Client: Which surface does this nanobody cover? The target is a homolog of the Ragulator complex protein LAMTOR3, from Gordionus.

Target: MELENILKSFVTNHKNLHAIIYHDKEGIIILKAFDQAITENIITIDFLNIFNLSTHQINKIGMGDIKKLLITLKNYQIIQFNKDKVILTAIISKNSNMGFFLNLDEELNELSSLLQSFV

Starting nanobody: QVQLQESGGGLVAAGGSLRLSCAASGNISGISLFGWYRQAPGKERELVASIFSKTITDYADSVKGRFTISRDNAKNTVYLAMASLKPEDTAVYYCAAADRDSITSLDLPEEDYAYWGQGTQVTVSS

Backbone model:
């Protein structure tokens, strides 16, 4: 509850950021926050698991781990950040410059480190 | 191994302002979470404001818009700026801190704060 409220404050303080979801590699949610622009029903385990599925295919090439996965959809832009045991998924406005968010995870490094211990 | 010392409390008239300070010392490199708690006479201790990392803050509904928590990492000091003070803000105010090892729940209950100051009295006269 308290960390969730801290994460909600983070979301509301960033223009065009609509959700932050921390989850494991299988898409099981650890912590989430979203604003009024997002309904919870779009945040599904299948959606969050895209990072793991993509990583499995990329690992067949032998070129190392995916660091970030950027997805542009009709109504949203998505970034999934590899934070080792946890994945940080950000949902962003479709009209926003994705470049403003490419290093968003650095602002949350201490939280990402803490959440490793819950997985 | 972490010590917290509050200062800045005192008597202030209703509508006034006050800034509390919490100086942190010892092995503070692992401290991710600071909180200000308060305890009024005859009441349970309650969380007033928290700051995670350097910039991520949260507040009790009763103080939103009036109180501001901040952190000066160069001075290892956490502040609580209190404005528009009311008589019901009268309490002993405690600085508290948690490192990663003391945090056991995502709810961040009071028990997860391993380090506490001695408290500073704030009295708001009507």
């Amino acid at each position: 509850m308290e960390l969730e409220n801290i994460l909600k404050s983070f979301v509301t303080n960033h223009k065009n950021l609509h959700a932050i979801i921390y989850h494991d590699k299988e898409g099981i949610i650890i912590l989430k926050a979203f604003d009024q622009a997002i309904t919870e029903n779009i945040i599904t385990i299948d959606f969050l698991n895209i990072f793991n599925l993509s990583t499995h295919q990329i690992n067949k090439i032998g070129m190392g781990d995916i660091k970030k996965l950027l997805i542009t959809l009709k109504n949203y832009q998505i970034i999934q950040f590899n934070k080792d045991k946890v994945i940080l998924t950000a949902i962003i406005s479709k009209n926003s410059n994705m470049g403003f968010f490419l290093n968003l995870d650095e602002e949350l490094n201490e939280l990402s480190s803490l959440l490793q211990s819950f997985v | 191994q972490v010590q917290l010392q509050e200062s800045g409390g005192g008597l202030v008239a209703a509508g006034g302002s006050l800034r509390l300070s919490c100086a942190a010392s010892g092995n503070i490199s692992g401290i991710s979470l600071f909180g200000w708690y308060r305890q009024a006479p005859g009441k349970e201790r309650e969380l007033v404001a928290s700051i995670f990392s350097k910039t991520i803050t949260d507040y009790a509904d009763s103080v939103k818009g009036r109180f501001t928590i901040s952190r000066d990492n160069a001075k290892n000091t956490v502040y609580l700026a209190m404005a528009s003070l009311k008589p019901e803000d009268t309490a002993v105010y405690y600085c508290a801190a948690a490192d990663r090892d003391s945090i056991t729940s995502l709810d961040l209950p009071e028990e997860d704060y391993a380090y506490w100051g001695q408290g500073t009295q704030v009295t708001v006269s009507s």

Consultant: It covers the target's N-terminal tip, the helices at both ends of the chain and a little of one strand. Every structure and binding effect here is computed, with no experimental test behind it. Numbering runs sequentially along each chain, without an antibody scheme, and swaps are always in the binder.

Client: The first round is S50→F + L106→F. In CDR2, S50 hydrogen-bonds to target E2; in CDR3, L106 shares a backbone hydrogen bond with target L3 and touches I30 and F118. Does binding get worse or better?

Consultant: Worse, the prediction says, with no reliable placement of the binder. The rings may crowd the interface, but neither swap can be blamed alone. The starting design remains the incumbent.

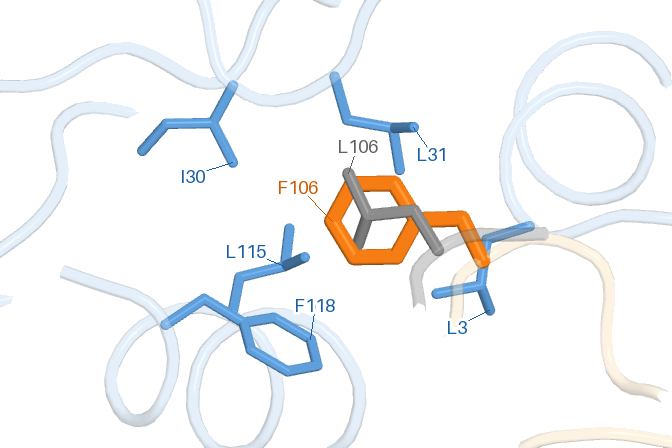
L106→F beside target L3, I30 and F118, with the old side chain gray, the new one orange and target residues blue. Dashes in these pictures mark polar contacts in a single prediction; some don't hold up in repeat predictions, and the text doesn't count them.

Client: Next is I56→L + T104→K + D107→Y. CDR2's I56 rests on target I6 and F10; in CDR3, T104 grazes target F118, and D107 grazes M1 and E2. Is affinity gained or lost?

Consultant: It gains predicted affinity and becomes the incumbent. L56 additionally reaches target L108, while K104 and Y107 stay peripheral. Binder F52 loses target I6, and binder L106 loses I30. Leucine's reach may explain the gain, though it isn't isolated.

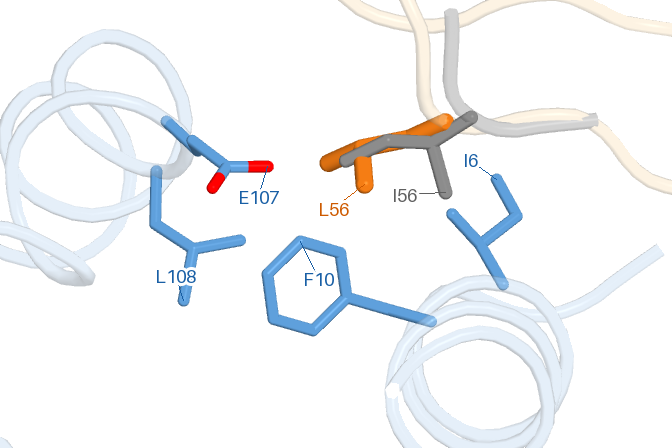
I56→L among target I6, F10 and L108.

Client: Take F52→K + R100→M + I103→Y. CDR2's F52 lies against target E110, L111 and L114. CDR3's R100 and I103 also meet L114, and R100 hydrogen-bonds to target S113. Is binding predicted to be stronger?

Consultant: No, it appears far weaker, and no dependable complex emerges. Burying a charge among leucines and removing a hydrogen bond could both contribute.

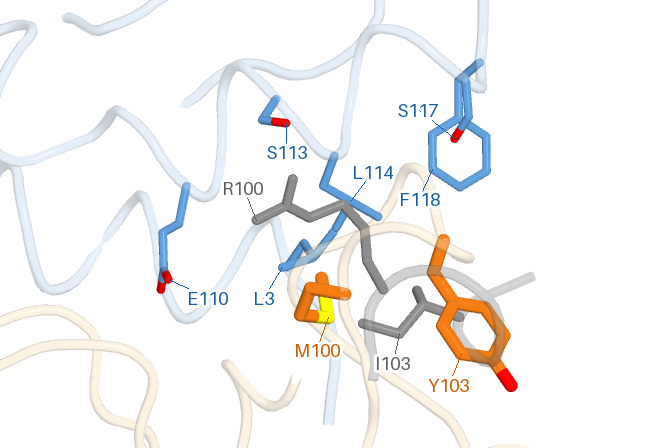
R100→M + I103→Y, laid onto the earlier design's pose, near target S113 and L114.

Client: With L106 against target L3 and F118, and Y107 brushing M1 and E2, does L106→F + Y107→I compromise recognition?

Consultant: Yes, predicted recognition suffers badly, leaving the binding position uncertain. Both variants containing F106 lose, which casts suspicion on that ring without isolating it.

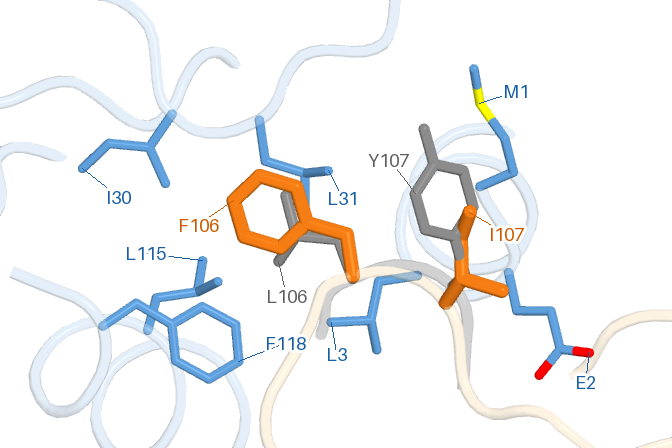
L106→F + Y107→I near target M1, E2, L3 and F118.

Client: In S32→L + S53→G, CDR1's S32 skims target E110, while CDR2's S53 hydrogen-bonds to it. Does this strengthen or weaken binding?

Consultant: It is predicted to strengthen it, and both swaps carry forward. L32 settles against target E110 and L114, while G53 gives up the hydrogen bond. Binder F52 gains target L3, and binder D58 gains N5. Added nonpolar contact plausibly outweighs the lost bond.

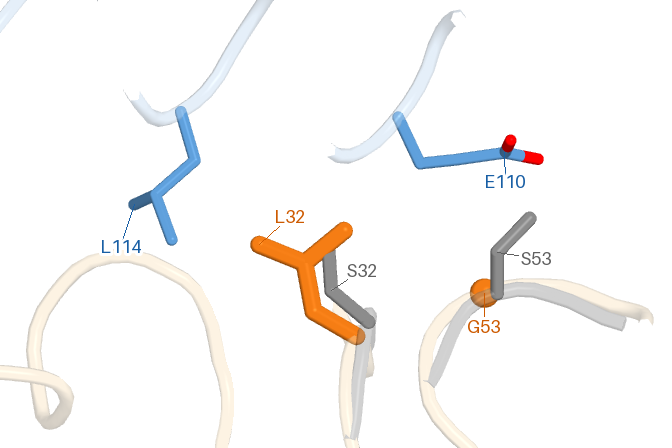
S32→L + S53→G beside target E110 and L114.

Client: What about L106→Y? The leucine has its backbone bond to target L3 and contacts L3, I30 and F118. Worse or better?

Consultant: Worse, as modeled. Tyrosine keeps all that and adds target L31 and L115, so the contacts don't explain the loss. Perhaps its rigid, polar-tipped ring suits this greasy patch poorly.

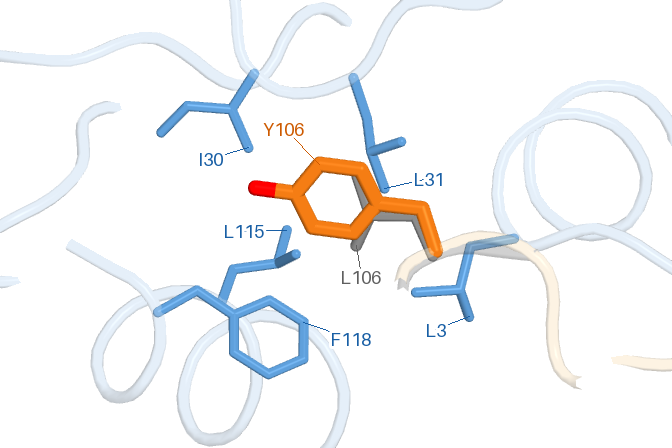
L106→Y among target L3, I30, L31, L115 and F118.

Client: F52→N replaces the ring touching target L3, E110, L111 and L114. Tell me whether it gains or loses affinity.

Consultant: It loses a great deal of predicted affinity, with no convincing docked arrangement. Small, polar asparagine presumably cannot cover the leucines of both helices.

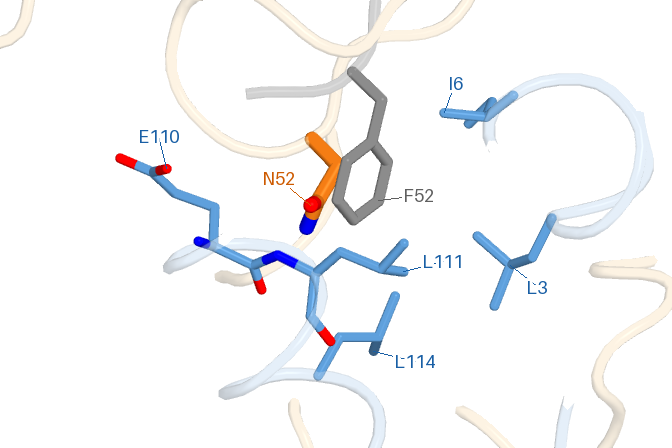
F52→N near target L3, E110, L111 and L114.

Client: In L56→V + T57→K, L56 contacts target I6, F10 and L108, while neighboring T57 just reaches S9. Is stronger binding expected?

Consultant: No, it looks much weaker. V56 retains only target I6, and K57 finds no lasting partner. Valine is probably too short, although lysine may share the blame.

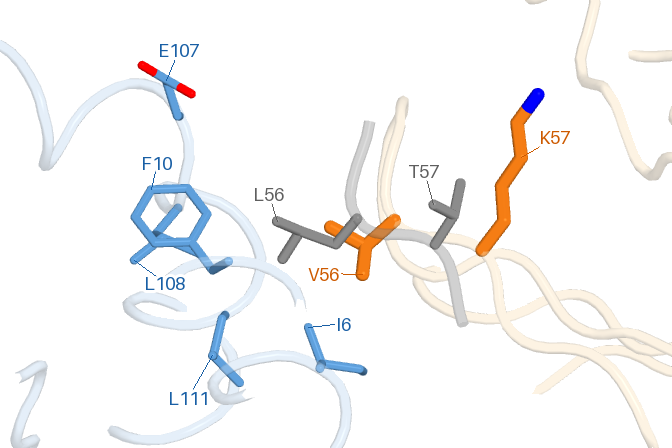
L56→V + T57→K near target I6, F10 and L108.

Client: F52→V + T57→L changes that same ring between the target helices and the threonine skimming target S9. Is recognition compromised?

Consultant: Yes, severely, in the prediction. V52 keeps only target E110, and L57 grazes I6 and S9. Binder L32 loses E110, and R100 loses its bond to the backbone of target S113. This again suggests that position 52 needs hydrophobic bulk.

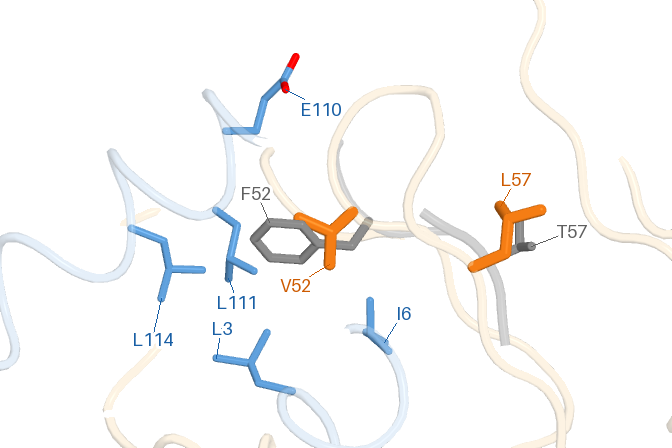
F52→V + T57→L near target I6, E110, L111 and L114.

Client: The binder's own L108, in CDR3, leans on target L3. Does L108→M strengthen or weaken binding?

Consultant: It is predicted to weaken it. Methionine only brushes target E2 and L3, and binder L106 stops nestling against L3. A more flexible side chain may support this loop less well.

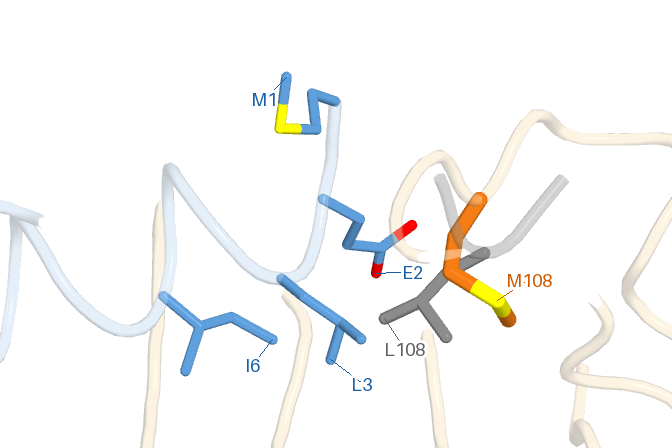
Binder L108→M beside target M1, E2 and L3.

Client: And L108→I, replacing the same leucine against target L3: worse or better?

Consultant: Far better, by prediction, making it the incumbent. I108 keeps target L3 and adds a backbone-to-backbone hydrogen bond with M1. Binder L33 gains M1 too, while L106 shifts its packing from target L3 to L31. Isoleucine branches close to the backbone, which may favor an extended shape suited to that bond.

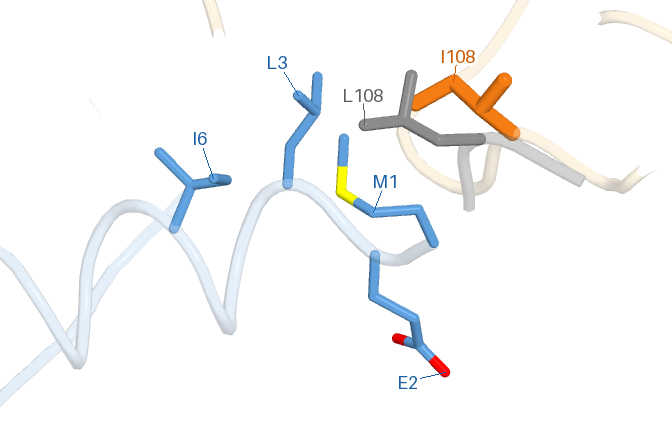
Binder L108→I beside target M1, E2 and L3.

Client: Consider L106→P + Y113→F. L106 bonds to target L3 and touches L31 and F118; CDR3's Y113 grazes target M1. Is affinity gained or lost?

Consultant: Neither; predicted affinity is about level, so the incumbent stays. P106 preserves those contacts, F113 has no consistent partner, and binder L32 loses target E110. Proline lacks a backbone NH, so the bond presumably uses its carbonyl.

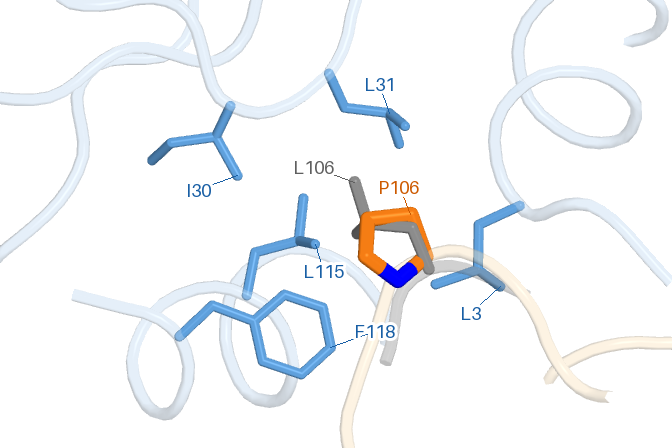
L106→P near target L3, L31 and F118.

Client: E111→S alters a CDR3 residue with no regular target contact. Is it predicted to bind more strongly?

Consultant: No, it appears comparable and isn't kept. Serine also finds no partner, so the charge here probably matters little.

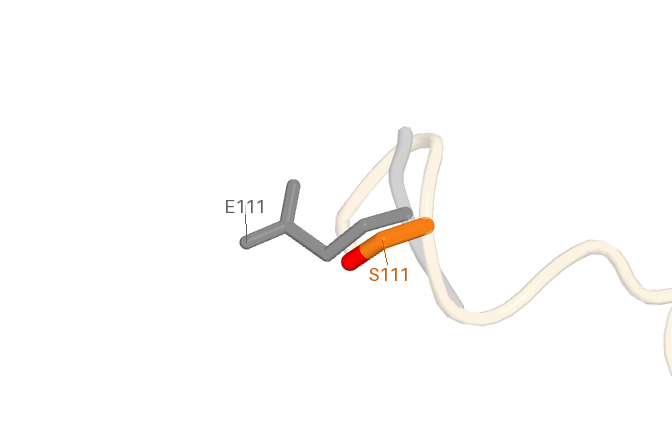
Binder E111→S, with no target residue close enough to draw.

Client: Now F34→Y + F52→L + L106→P. CDR1's F34 has no stable contact, F52 touches target L3, I6, E110, L111 and L114, and L106 engages L3, L31 and F118. Does recognition suffer?

Consultant: Yes, computed recognition falls sharply. Y34 stays uninvolved and P106 keeps its contacts, but L52 loses target L3 and E110. Binder L32 also loses E110, and R100 loses L114. The missing ring is the likeliest cause, though the other swaps may contribute.

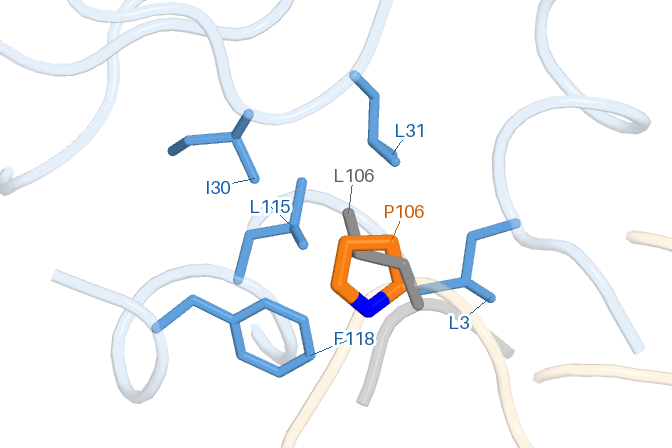
L106→P beside target L3, L31 and F118.

Client: Does L106→P alone, starting from those same contacts with target L3, L31 and F118, strengthen or weaken binding?

Consultant: It is predicted to weaken it. The backbone bond and F118 contact survive, but L31 is lost. Proline may reach that patch less reliably; the contacts don't reveal why it fares better alongside Y113→F.

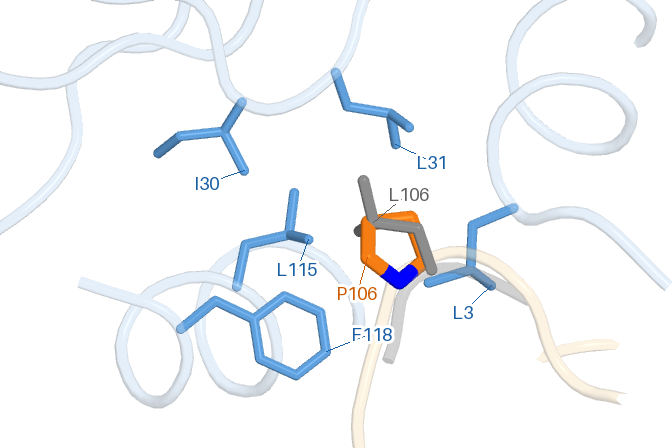
L106→P among target L3, I30, L31 and F118.

Client: Which design comes out best, and what does this target want?

Consultant: The incumbent carrying S32→L + S53→G + I56→L + T104→K + D107→Y + L108→I is predicted to bind far better than the start, with a confidently modeled interface.

Its sequence: QVQLQESGGGLVAAGGSLRLSCAASGNISGILLFGWYRQAPGKERELVASIFGKTLTDYADSVKGRFTISRDNAKNTVYLAMASLKPEDTAVYYCAAADRDSIKSLYIPEEDYAYWGQGTQVTVSS

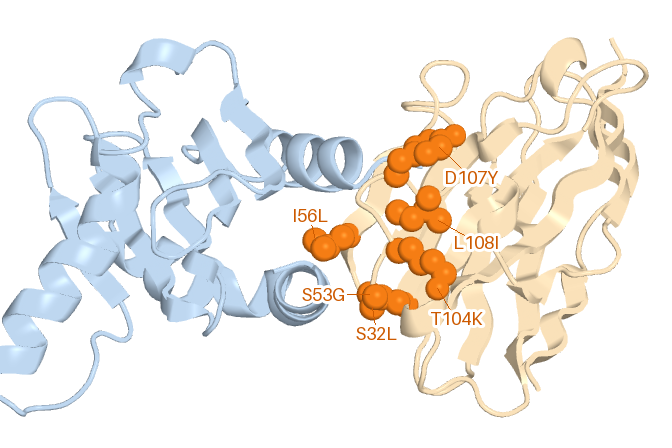
The whole final complex, with the target pale blue, the binder pale orange and side chains differing from the start as orange spheres.

Consultant: The predictions favor hydrophobic coverage of both helices: phenylalanine at binder position 52, leucine at 56 reaching target F10 and L108, and leucine at 32, introduced together with G53. Binder R100 and D58 add hydrogen bonds to target S113 and S9, and binder I103 covers L114, though none is tested alone.

In CDR3, they favor leucine at 106 and isoleucine at 108, with backbone bonds to target L3 and M1. They disfavor smaller or polar residues at 52, aromatics or a lone proline swap at 106, methionine at 108, and V56 paired with K57. Side-chain shape appears to matter here as much as hydrophobicity.